Side-chain replacements in an antibody Fv against lipoprotein LpqH

The antibody in this study covered a patch of strands and flanking loops on LpqH, a lipoprotein from Mycobacteriaceae. Small residues and threonines made up much of this surface, with long, positively charged arginines among them. All structures and binding changes described here came from computation, and none was measured at the bench.

Target sequence: MPPGTAQVTINDHALPETHAVKCVPMGSLTAVTTGDSAVGTNAFVSNESALTAKSVNISNLGGFTGSFADGLQGAAGVTLQGYTYTIRGRAEGFDTDNASLRAVGTFTIKVAC

Starting heavy and light variable domains: VH: EVQLQQSGAELVKAGASVKLSCPASGLTFSKSIMHWVKQRPEQGLEWIGRIQAESGKTKFDPKFQGKATITADTSSNTAYLQLSSLTSEDTAVYYCAREKFAPLAYWGQGTTLTVSS VL: DIQMTQSSSSFSVSLGDRVTITCKATEDLFNLLAWYQQKPGSAPRLLISGASKLQTGVPSRFSGSGSGKDYTLSITSLQTEDVATYYCQQVLELLTTFGGGTKLEIK

The two are predicted to dock like this:
Amino acid sequence: MPPGTAQVTINDHALPETHAVKCVPMGSLTAVTTGDSAVGTNAFVSNESALTAKSVNISNLGGFTGSFADGLQGAAGVTLQGYTYTIRGRAEGFDTDNASLRAVGTFTIKVAC
Amino acid sequence: EVQLQQSGAELVKAGASVKLSCPASGLTFSKSIMHWVKQRPEQGLEWIGRIQAESGKTKFDPKFQGKATITADTSSNTAYLQLSSLTSEDTAVYYCAREKFAPLAYWGQGTTLTVSS
Amino acid sequence: DIQMTQSSSSFSVSLGDRVTITCKATEDLFNLLAWYQQKPGSAPRLLISGASKLQTGVPSRFSGSGSGKDYTLSITSLQTEDVATYYCQQVLELLTTFGGGTKLEIK
């Protein structure tokens, strides 16, 4: 993938490619952002030892809002190939059209930093 | 203490239906994701499907589409597995399980189903 | 659907052996892989989550490793109580799948 691009899939529905990408190293953590706080994703990955996903927040994408947080809810893993992260798993939250009920959302976040 | 106390053994005629129960205690059932797993005699584990107890939303292995129905009753904290049009291939032990952060951390003791001709 | 293969259906082992059980997936699991132990007449027991995280109460002689498509469960200094069947499970997708199992038998 070209640097500065992302492709996000929510509940097996691939969303349009986006260039709203920000990757910020913070010591052993890297913050990986797509879109913005209203419509987008924000993830923290760690390379302190093995590469691991620490959190993923999904805001109103693919009709879903929810989060993964390591040790608290959901499950996720991450790989890095070249400059491209692939973060994949499931988050707990709600579907936009049924916000009164908890739902599980699956995600794949592919971001070329 | 989490306990999944599955219903007792069943002997059922081929062609009939059966509904197996998995009462749960020691957990917040409405927040649970419950799974059902089949194991034929001397065979491996086969995943049947899962249910999100609060919403009733399910997912099944395609092999069990049309064979299995999974429901949950949050008032009784019980998950159910219904199997239809029973054949000898349905003779197995059926486990219920609760996931915790994805893997199946808590298991019932299993219910033996025997399908007779 | 992700298929899981355990290359050996059984091993003949001796007490005190180091035993290695392998599990191969058709797709990268991102370490979202679990291992279970099942003794005859009993339900499976979760041993390892996240490919390498040992569950509470599981002896330290058990360990998990691997990445991508290839994962390993290891038992150092095999004990009598470790004679069982071991299953891997991919938990990446909601449509989860088990490996075929690997049974340990005493020589």

Residues are numbered sequentially along each chain, without an antibody numbering scheme. At the start, light F30 lay across target G77, V78, T79, T86 and R88, and light L32 rested against target A76. The backbone of light CDR3 hydrogen-bonded to target R90, while light E93 and heavy E99 formed salt bridges with target R88 and R90, respectively. Heavy F101 met the target loop from G71 to Q73, and heavy Q52 touched target V104. Each variant was built on the running best and compared with it.

Our model estimated that heavy P103->A with light V91->T boosted binding. Heavy position 103 had no steady target contact before or after, and light T91 kept the backbone hydrogen bond to target R90. Elsewhere, heavy K31 settled against target R102, heavy A102 against target R90 and light L32 against target A75, while light L94 left target R90. Removing a rigid proline or adding a hydroxyl may have let the loops adjust, but neither replacement was tested alone. Both entered the running best.

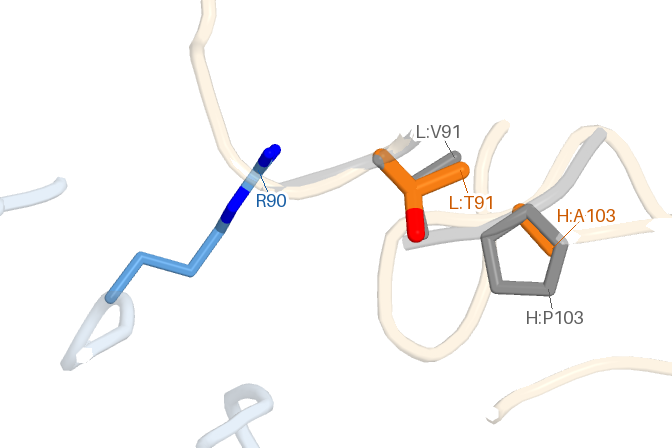
Light V91->T and heavy P103->A with target R90, showing old side chains in gray, new ones in orange and target residues in blue. In every panel, a dashed line is a polar contact in that particular model; the text follows the consensus of the predictions, so the two can differ.

The heavy A53->V and F101->V variant had a far looser predicted grip on the target. Heavy F101 had lain against target G71 and L72, whereas valine only grazed target G74 and A75. Heavy position 53 made no steady contact either way, and heavy E54 gained one with target R102. Valine was probably too short to cover the loop, although an indirect cost from heavy V53 remained possible.

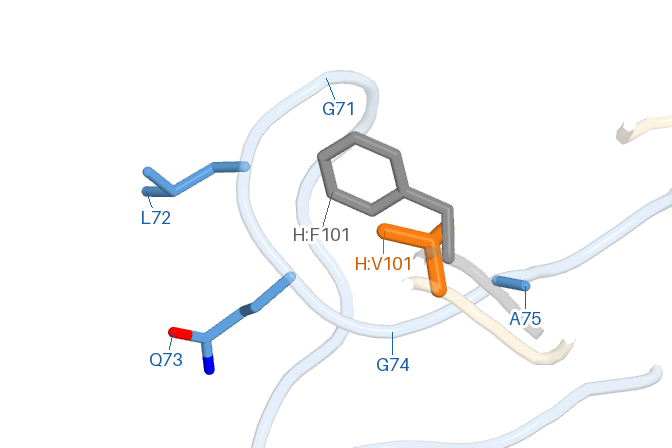
Heavy F101->V beside target G71, L72, Q73, G74 and A75.

With heavy F101->H alone, the antibody was expected to bind about as well as before. Histidine gave up target G71 but touched target L72 and Q73 and hydrogen-bonded to the L72 backbone. The new polar interaction may have offset the smaller, less hydrophobic ring. The running best kept phenylalanine.

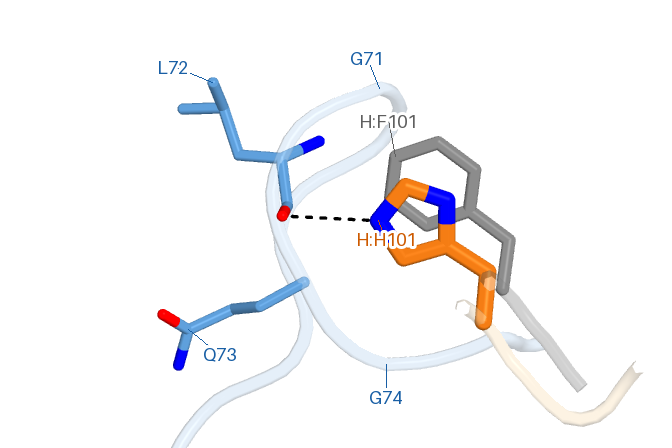
Heavy F101->H beside target G71, L72, Q73 and G74.

The model estimated that light F30->Q with light T91->E greatly diminished binding. Glutamine still reached target G77, T79 and R88 and hydrogen-bonded to the T86 backbone, but lost the ring's packing against V78 and T86. Light E91 retained the backbone bond to target R90. Light L32 left target A75, and light E27 gained a salt bridge with target R88. Either the loss of a broad hydrophobic face or the charge at light position 91 could have been responsible.

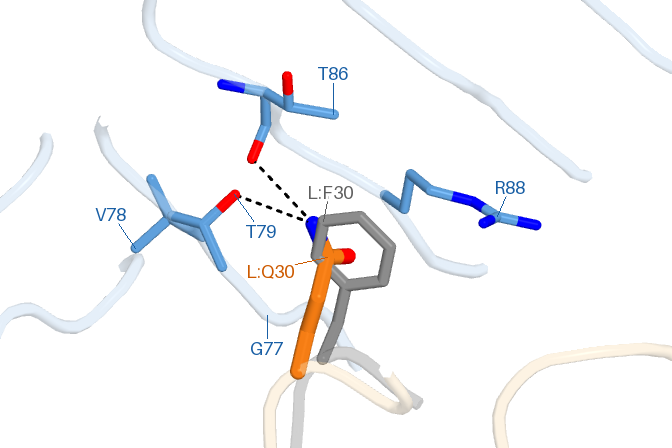
Light F30->Q against target G77, V78, T79, T86 and R88.

The heavy F101->L variant gripped the target more tightly in the prediction. Leucine kept the contacts with target G71 and L72 and also reached Q73. Longer than valine and more flexible than an aromatic ring, it plausibly followed the loop's contour better while staying hydrophobic. This replacement joined the running best.

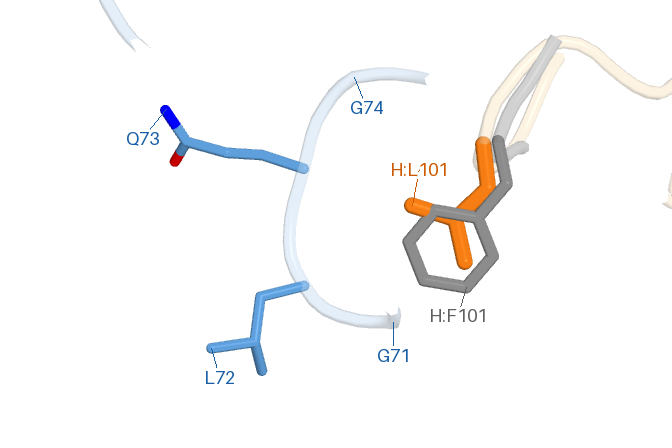
Heavy F101->L beside target G71, L72, Q73 and G74.

Light L32->Y with light L94->E made the antibody a much worse predicted binder. Tyrosine stayed against target A75 and A76 and added a hydrogen bond to the A76 backbone. Light L94 had been touching target R90 and T106, but glutamate kept only T106. Light F30 lost target T86 and R88, and heavy L101 lost target Q73. Salt bridges from heavy K57 to target D95 and from light E27 to target R88 appeared, but apparently could not make up for the disturbed packing.

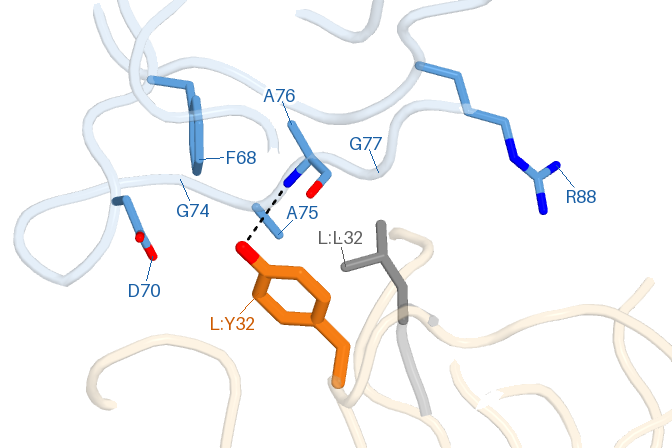
Light L32->Y near target G74, A75, A76 and G77.

By our model's estimate, light L32->Q with light L94->F sharply reduced binding. The leucines had covered target A75 and A76, and target R90 and T106, respectively. The variant could not be placed reliably on the target, so its contacts offered no explanation. A polar amide beside the alanines and a bulky ring beside the arginine were both plausible liabilities.

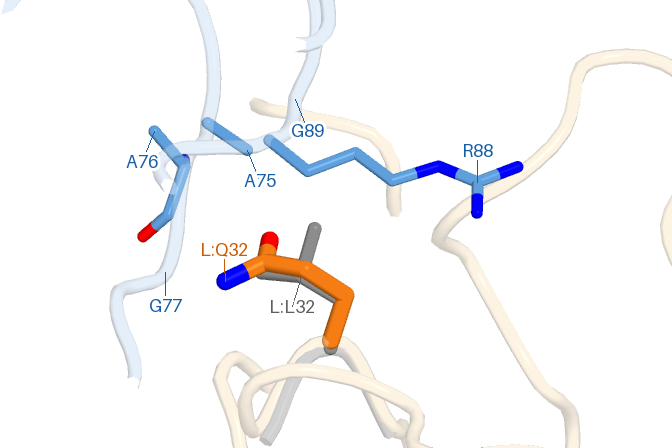
Light L32->Q with target A75, A76, G77, R88 and G89.

The computed grip of the heavy L101->Q and light F30->D variant was far looser than that of the running best. Heavy Q101 held only target Q73, losing G71 and L72. Light D30 touched target G77 and formed a salt bridge with R88, but abandoned V78, T79 and T86, while light E93 lost its own bridge to that arginine. The variant thus seemed to shed hydrophobic coverage at both sites for a mere exchange of charged partners.

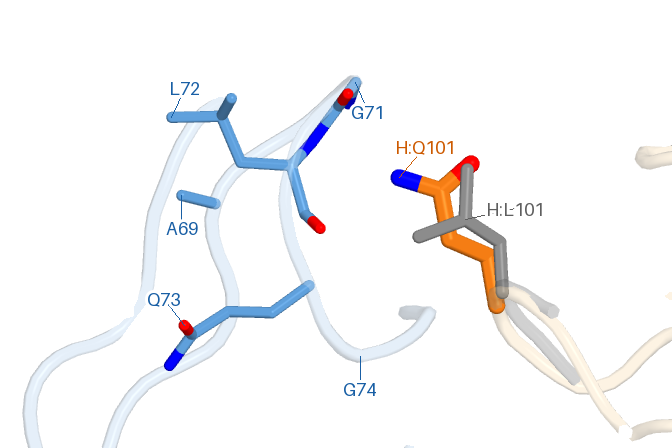
Heavy L101->Q beside target G71, L72, Q73 and G74.

Light K53->R with light E93->W was predicted to make the antibody bind much less well. Arginine preserved the lysine's salt bridge with target D70. Tryptophan lay against target R88 in place of the glutamate's salt bridge and kept the backbone bond to target R90, but neighboring light L92 lost its bond to R90. The large ring may have shifted light CDR3, though the arginine's effect was not separated.

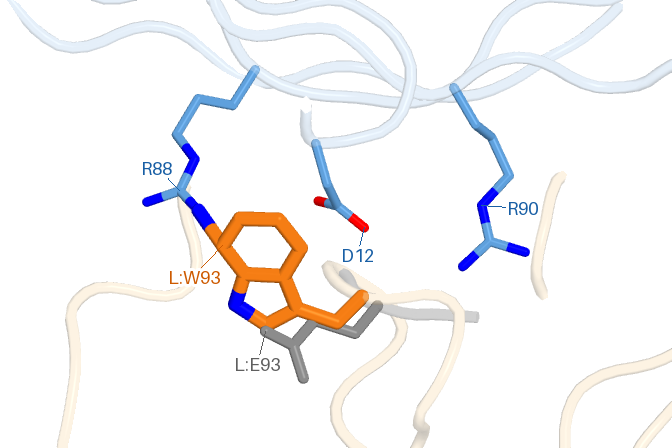
Light E93->W with target D12, R88 and R90.

Our model estimated that heavy E54->Y with light E93->Y strongly diminished binding. Heavy E54 had touched target L101 and paired with target R102, whereas tyrosine lay against target R102 and A103. Light Y93 hydrogen-bonded to target R88 instead of forming a salt bridge, and both it and light L92 lost their backbone bonds to target R90. Rings in place of acids probably fitted these arginine-bearing sites less well.

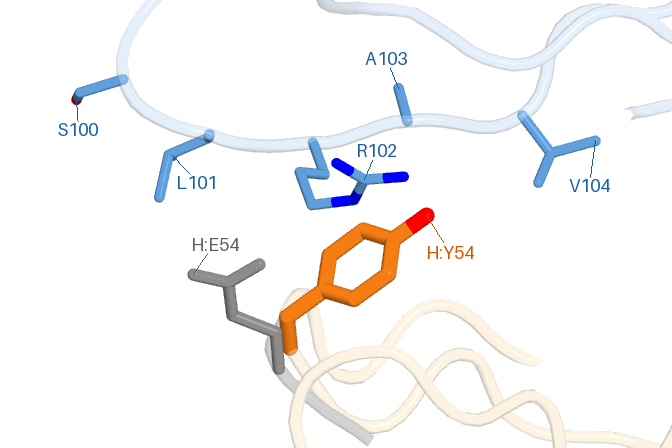
Heavy E54->Y beside target L101, R102, A103 and V104.

The light L32->I variant had a looser predicted hold on the target. Isoleucine still touched target A75 and A76, yet light L92 and E93 both lost their backbone bonds to target R90. Because the two side chains are isomers, this single replacement pointed to shape: branching closer to the backbone may have nudged the adjacent light CDR3 out of position.

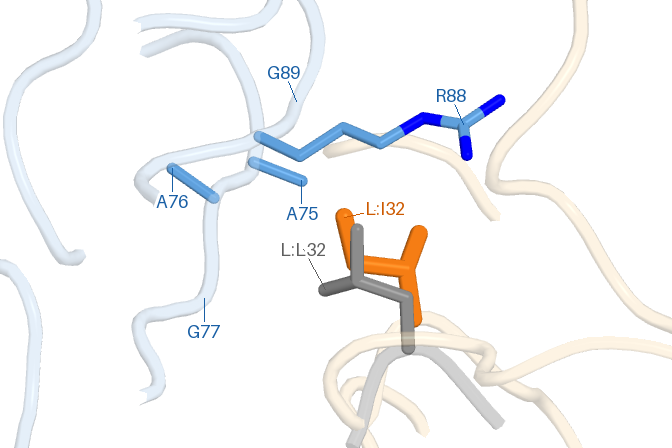
Light L32->I with target A75, A76, G77, R88 and G89.

Carrying heavy Q52->H and light T96->P, the antibody was expected to bind far worse. Heavy position 52 switched from target V104 to R102, heavy K31 left target R102, and heavy S55 took over from heavy E54 against target L101. Heavy K57 gained a bridge to target D95. Light position 96 had no steady contact in either form, but proline could have distorted its loop, so the heavy-chain rearrangement was only one possible cause.

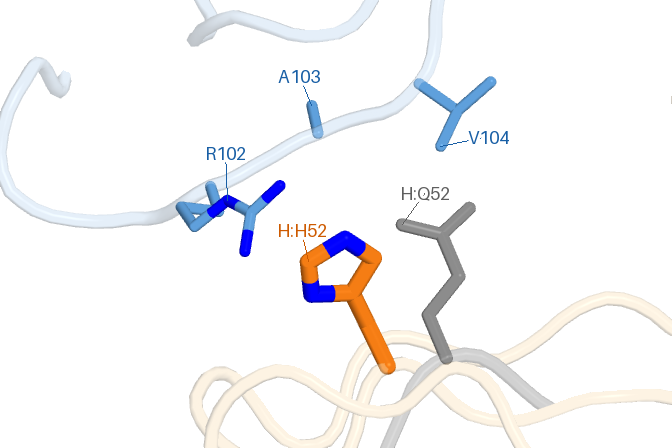
Heavy Q52->H near target R102, A103 and V104.

The model estimated that heavy L101->Y lowered binding. Tyrosine touched target G71, L72 and Q73, as leucine had, and added a hydrogen bond to the G71 backbone. The contacts alone did not explain the decline. Together with the phenylalanine and histidine results, it suggested that this loop tolerated rings but accommodated leucine better.

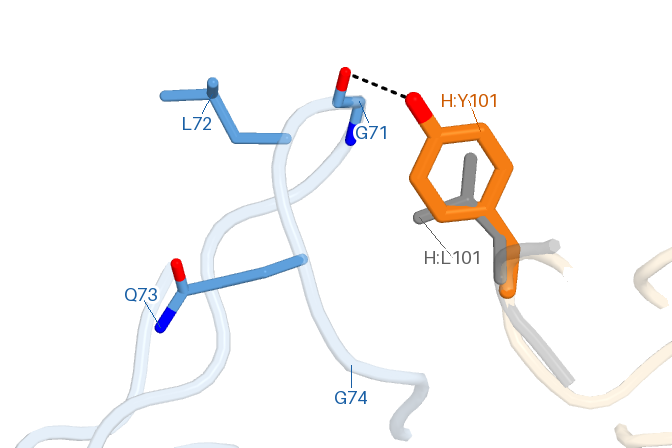
Heavy L101->Y beside target G71, L72, Q73 and G74.

The heavy K31->E and light F30->W variant's modelled grip was much looser. Glutamate turned a like-charge encounter with target R102 into a salt bridge. Tryptophan kept all the phenylalanine's partners and hydrogen-bonded to target T79, and heavy K57 paired with target D95. Only the backbone bond from light L92 to target R90 disappeared, so the contacts poorly explained so large a drop. Chemistry that looked complementary residue by residue did not ensure a better overall prediction.

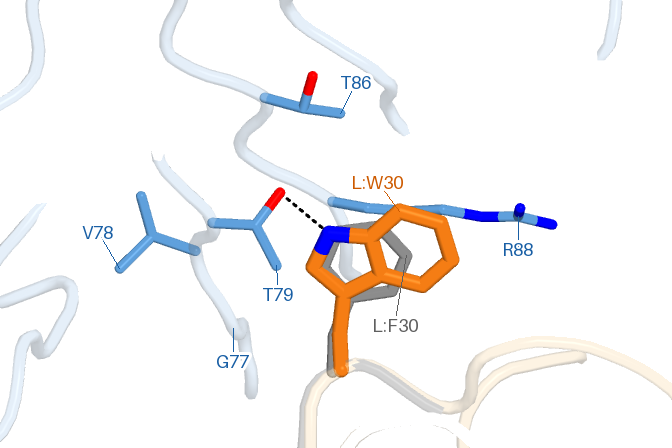
Light F30->W against target G77, V78, T79, T86 and R88.

Heavy E54->D with light T91->W made the antibody a poorer binder in the model. The shorter aspartate lost target L101 and the salt bridge with target R102, which it now only brushed. Tryptophan kept the backbone bond to target R90, but light L92 lost its own, and light E93 lost its bridge to target R88. Insufficient reach in the heavy chain and crowding in the light chain could each have contributed.

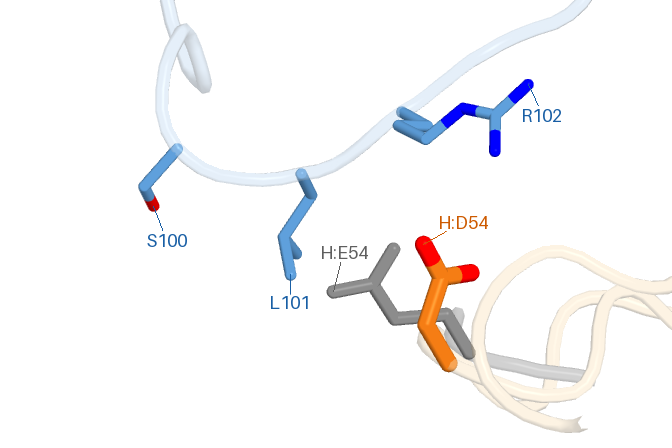
Heavy E54->D beside target S100, L101 and R102.

Our model estimated that light D28->G with light E93->L left binding about the same. Light D28 had only skimmed target T79, and glycine made no steady contact. Leucine gave up the salt bridge with target R88 but preserved the backbone bond to target R90. Unless the glycine compensated, that bridge was dispensable, hinting that bulk or loop geometry mattered more than charge in the earlier aromatic variants at light position 93. Neither replacement was kept.

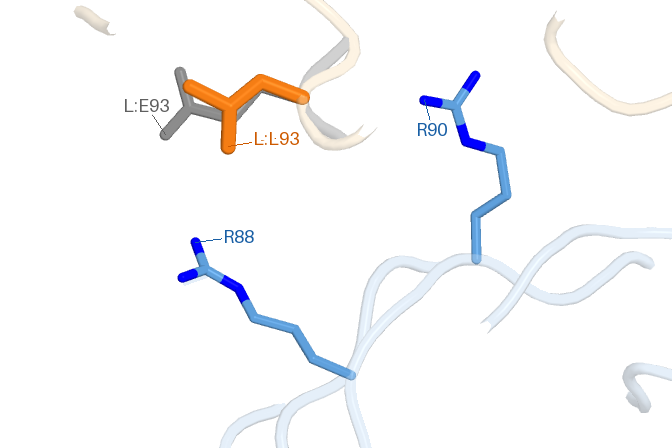
Light E93->L with target R88 and R90.

For the light L32->A and light L94->Y variant, the predicted grip was far looser. The model found no dependable binding arrangement, so the fate of the leucines' contacts with target A75, A76, R90 and T106 was unknown. Alanine may have left a gap, or tyrosine may have crowded its site.

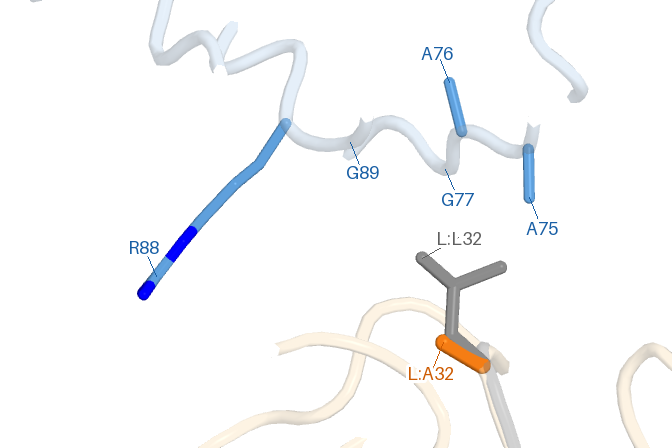
Light L32->A, laid onto the earlier design's pose, with target A75, A76, G77, R88 and G89.

With heavy I33->T and heavy S55->N, the antibody was predicted to bind better. Heavy I33 had grazed target V104, and threonine made similarly slight contact with V104 and R102. Serine had only brushed target L101, whereas asparagine rested against it and hydrogen-bonded to the target R102 backbone. Heavy K31 bonded to target R102 through its backbone and no longer clashed in charge with it, heavy Q52 bonded to the target V104 backbone, and heavy K57 paired with target D95. The pair appeared to seat the heavy chain more closely, though neither replacement could be credited alone. Both joined the running best.

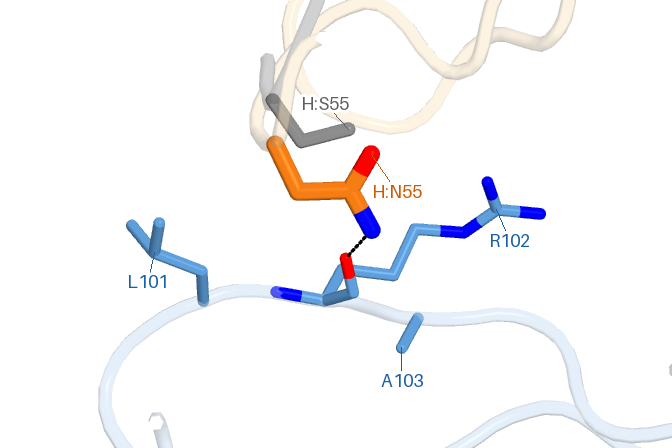
Heavy S55->N beside target L101, R102 and A103.

That variant was the best overall, combining heavy I33->T, S55->N, F101->L and P103->A with light V91->T. Its interface was modelled with confidence, and its predicted binding was far better than at the start.

Final heavy and light variable domains: VH: EVQLQQSGAELVKAGASVKLSCPASGLTFSKSTMHWVKQRPEQGLEWIGRIQAENGKTKFDPKFQGKATITADTSSNTAYLQLSSLTSEDTAVYYCAREKLAALAYWGQGTTLTVSS VL: DIQMTQSSSSFSVSLGDRVTITCKATEDLFNLLAWYQQKPGSAPRLLISGASKLQTGVPSRFSGSGSGKDYTLSITSLQTEDVATYYCQQTLELLTTFGGGTKLEIK

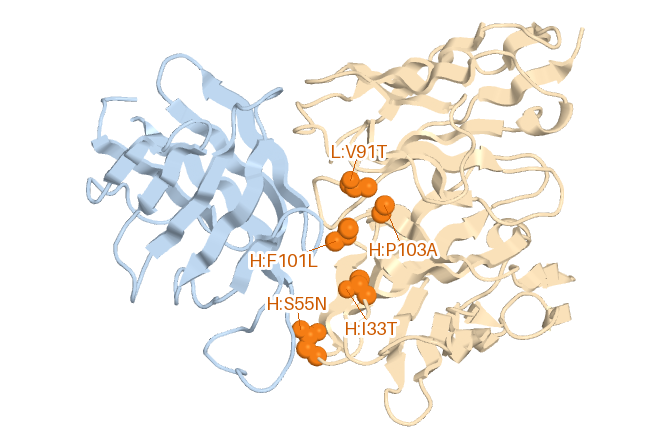
The whole final complex, with the target in pale blue, the antibody in pale orange and side chains that differ from the start as orange spheres.

Overall, the predictions favored closely fitted hydrophobic side chains over this target's small residues. Leucine was preferred at heavy position 101, against target G71 to Q73, and at light position 32, against target A75 and A76. They also favored keeping light F30 across the strands and light L94 against target R90 and T106, although those positions were changed only in paired variants.

Around the arginines, the favored design placed heavy E99 and the light CDR3 backbone against target R90. The backbone bond from light L92 vanished in several poorer variants but was also absent from the best, so it was not essential. Along target L101 to V104, the predictions favored polar side chains able to reach the backbone, as heavy Q52, E54 and N55 did, with a small threonine at heavy position 33. Heavy K57 and light K53 supplied positive partners for target D95 and D70.

The predictions argued against adding large rings to light CDR3, altering the branching of light L32, or trading hydrophobic coverage for polar contacts at light position 30. An extra salt bridge or hydrogen bond was no guarantee of better predicted binding, and was best judged alongside the fit of the surrounding loops.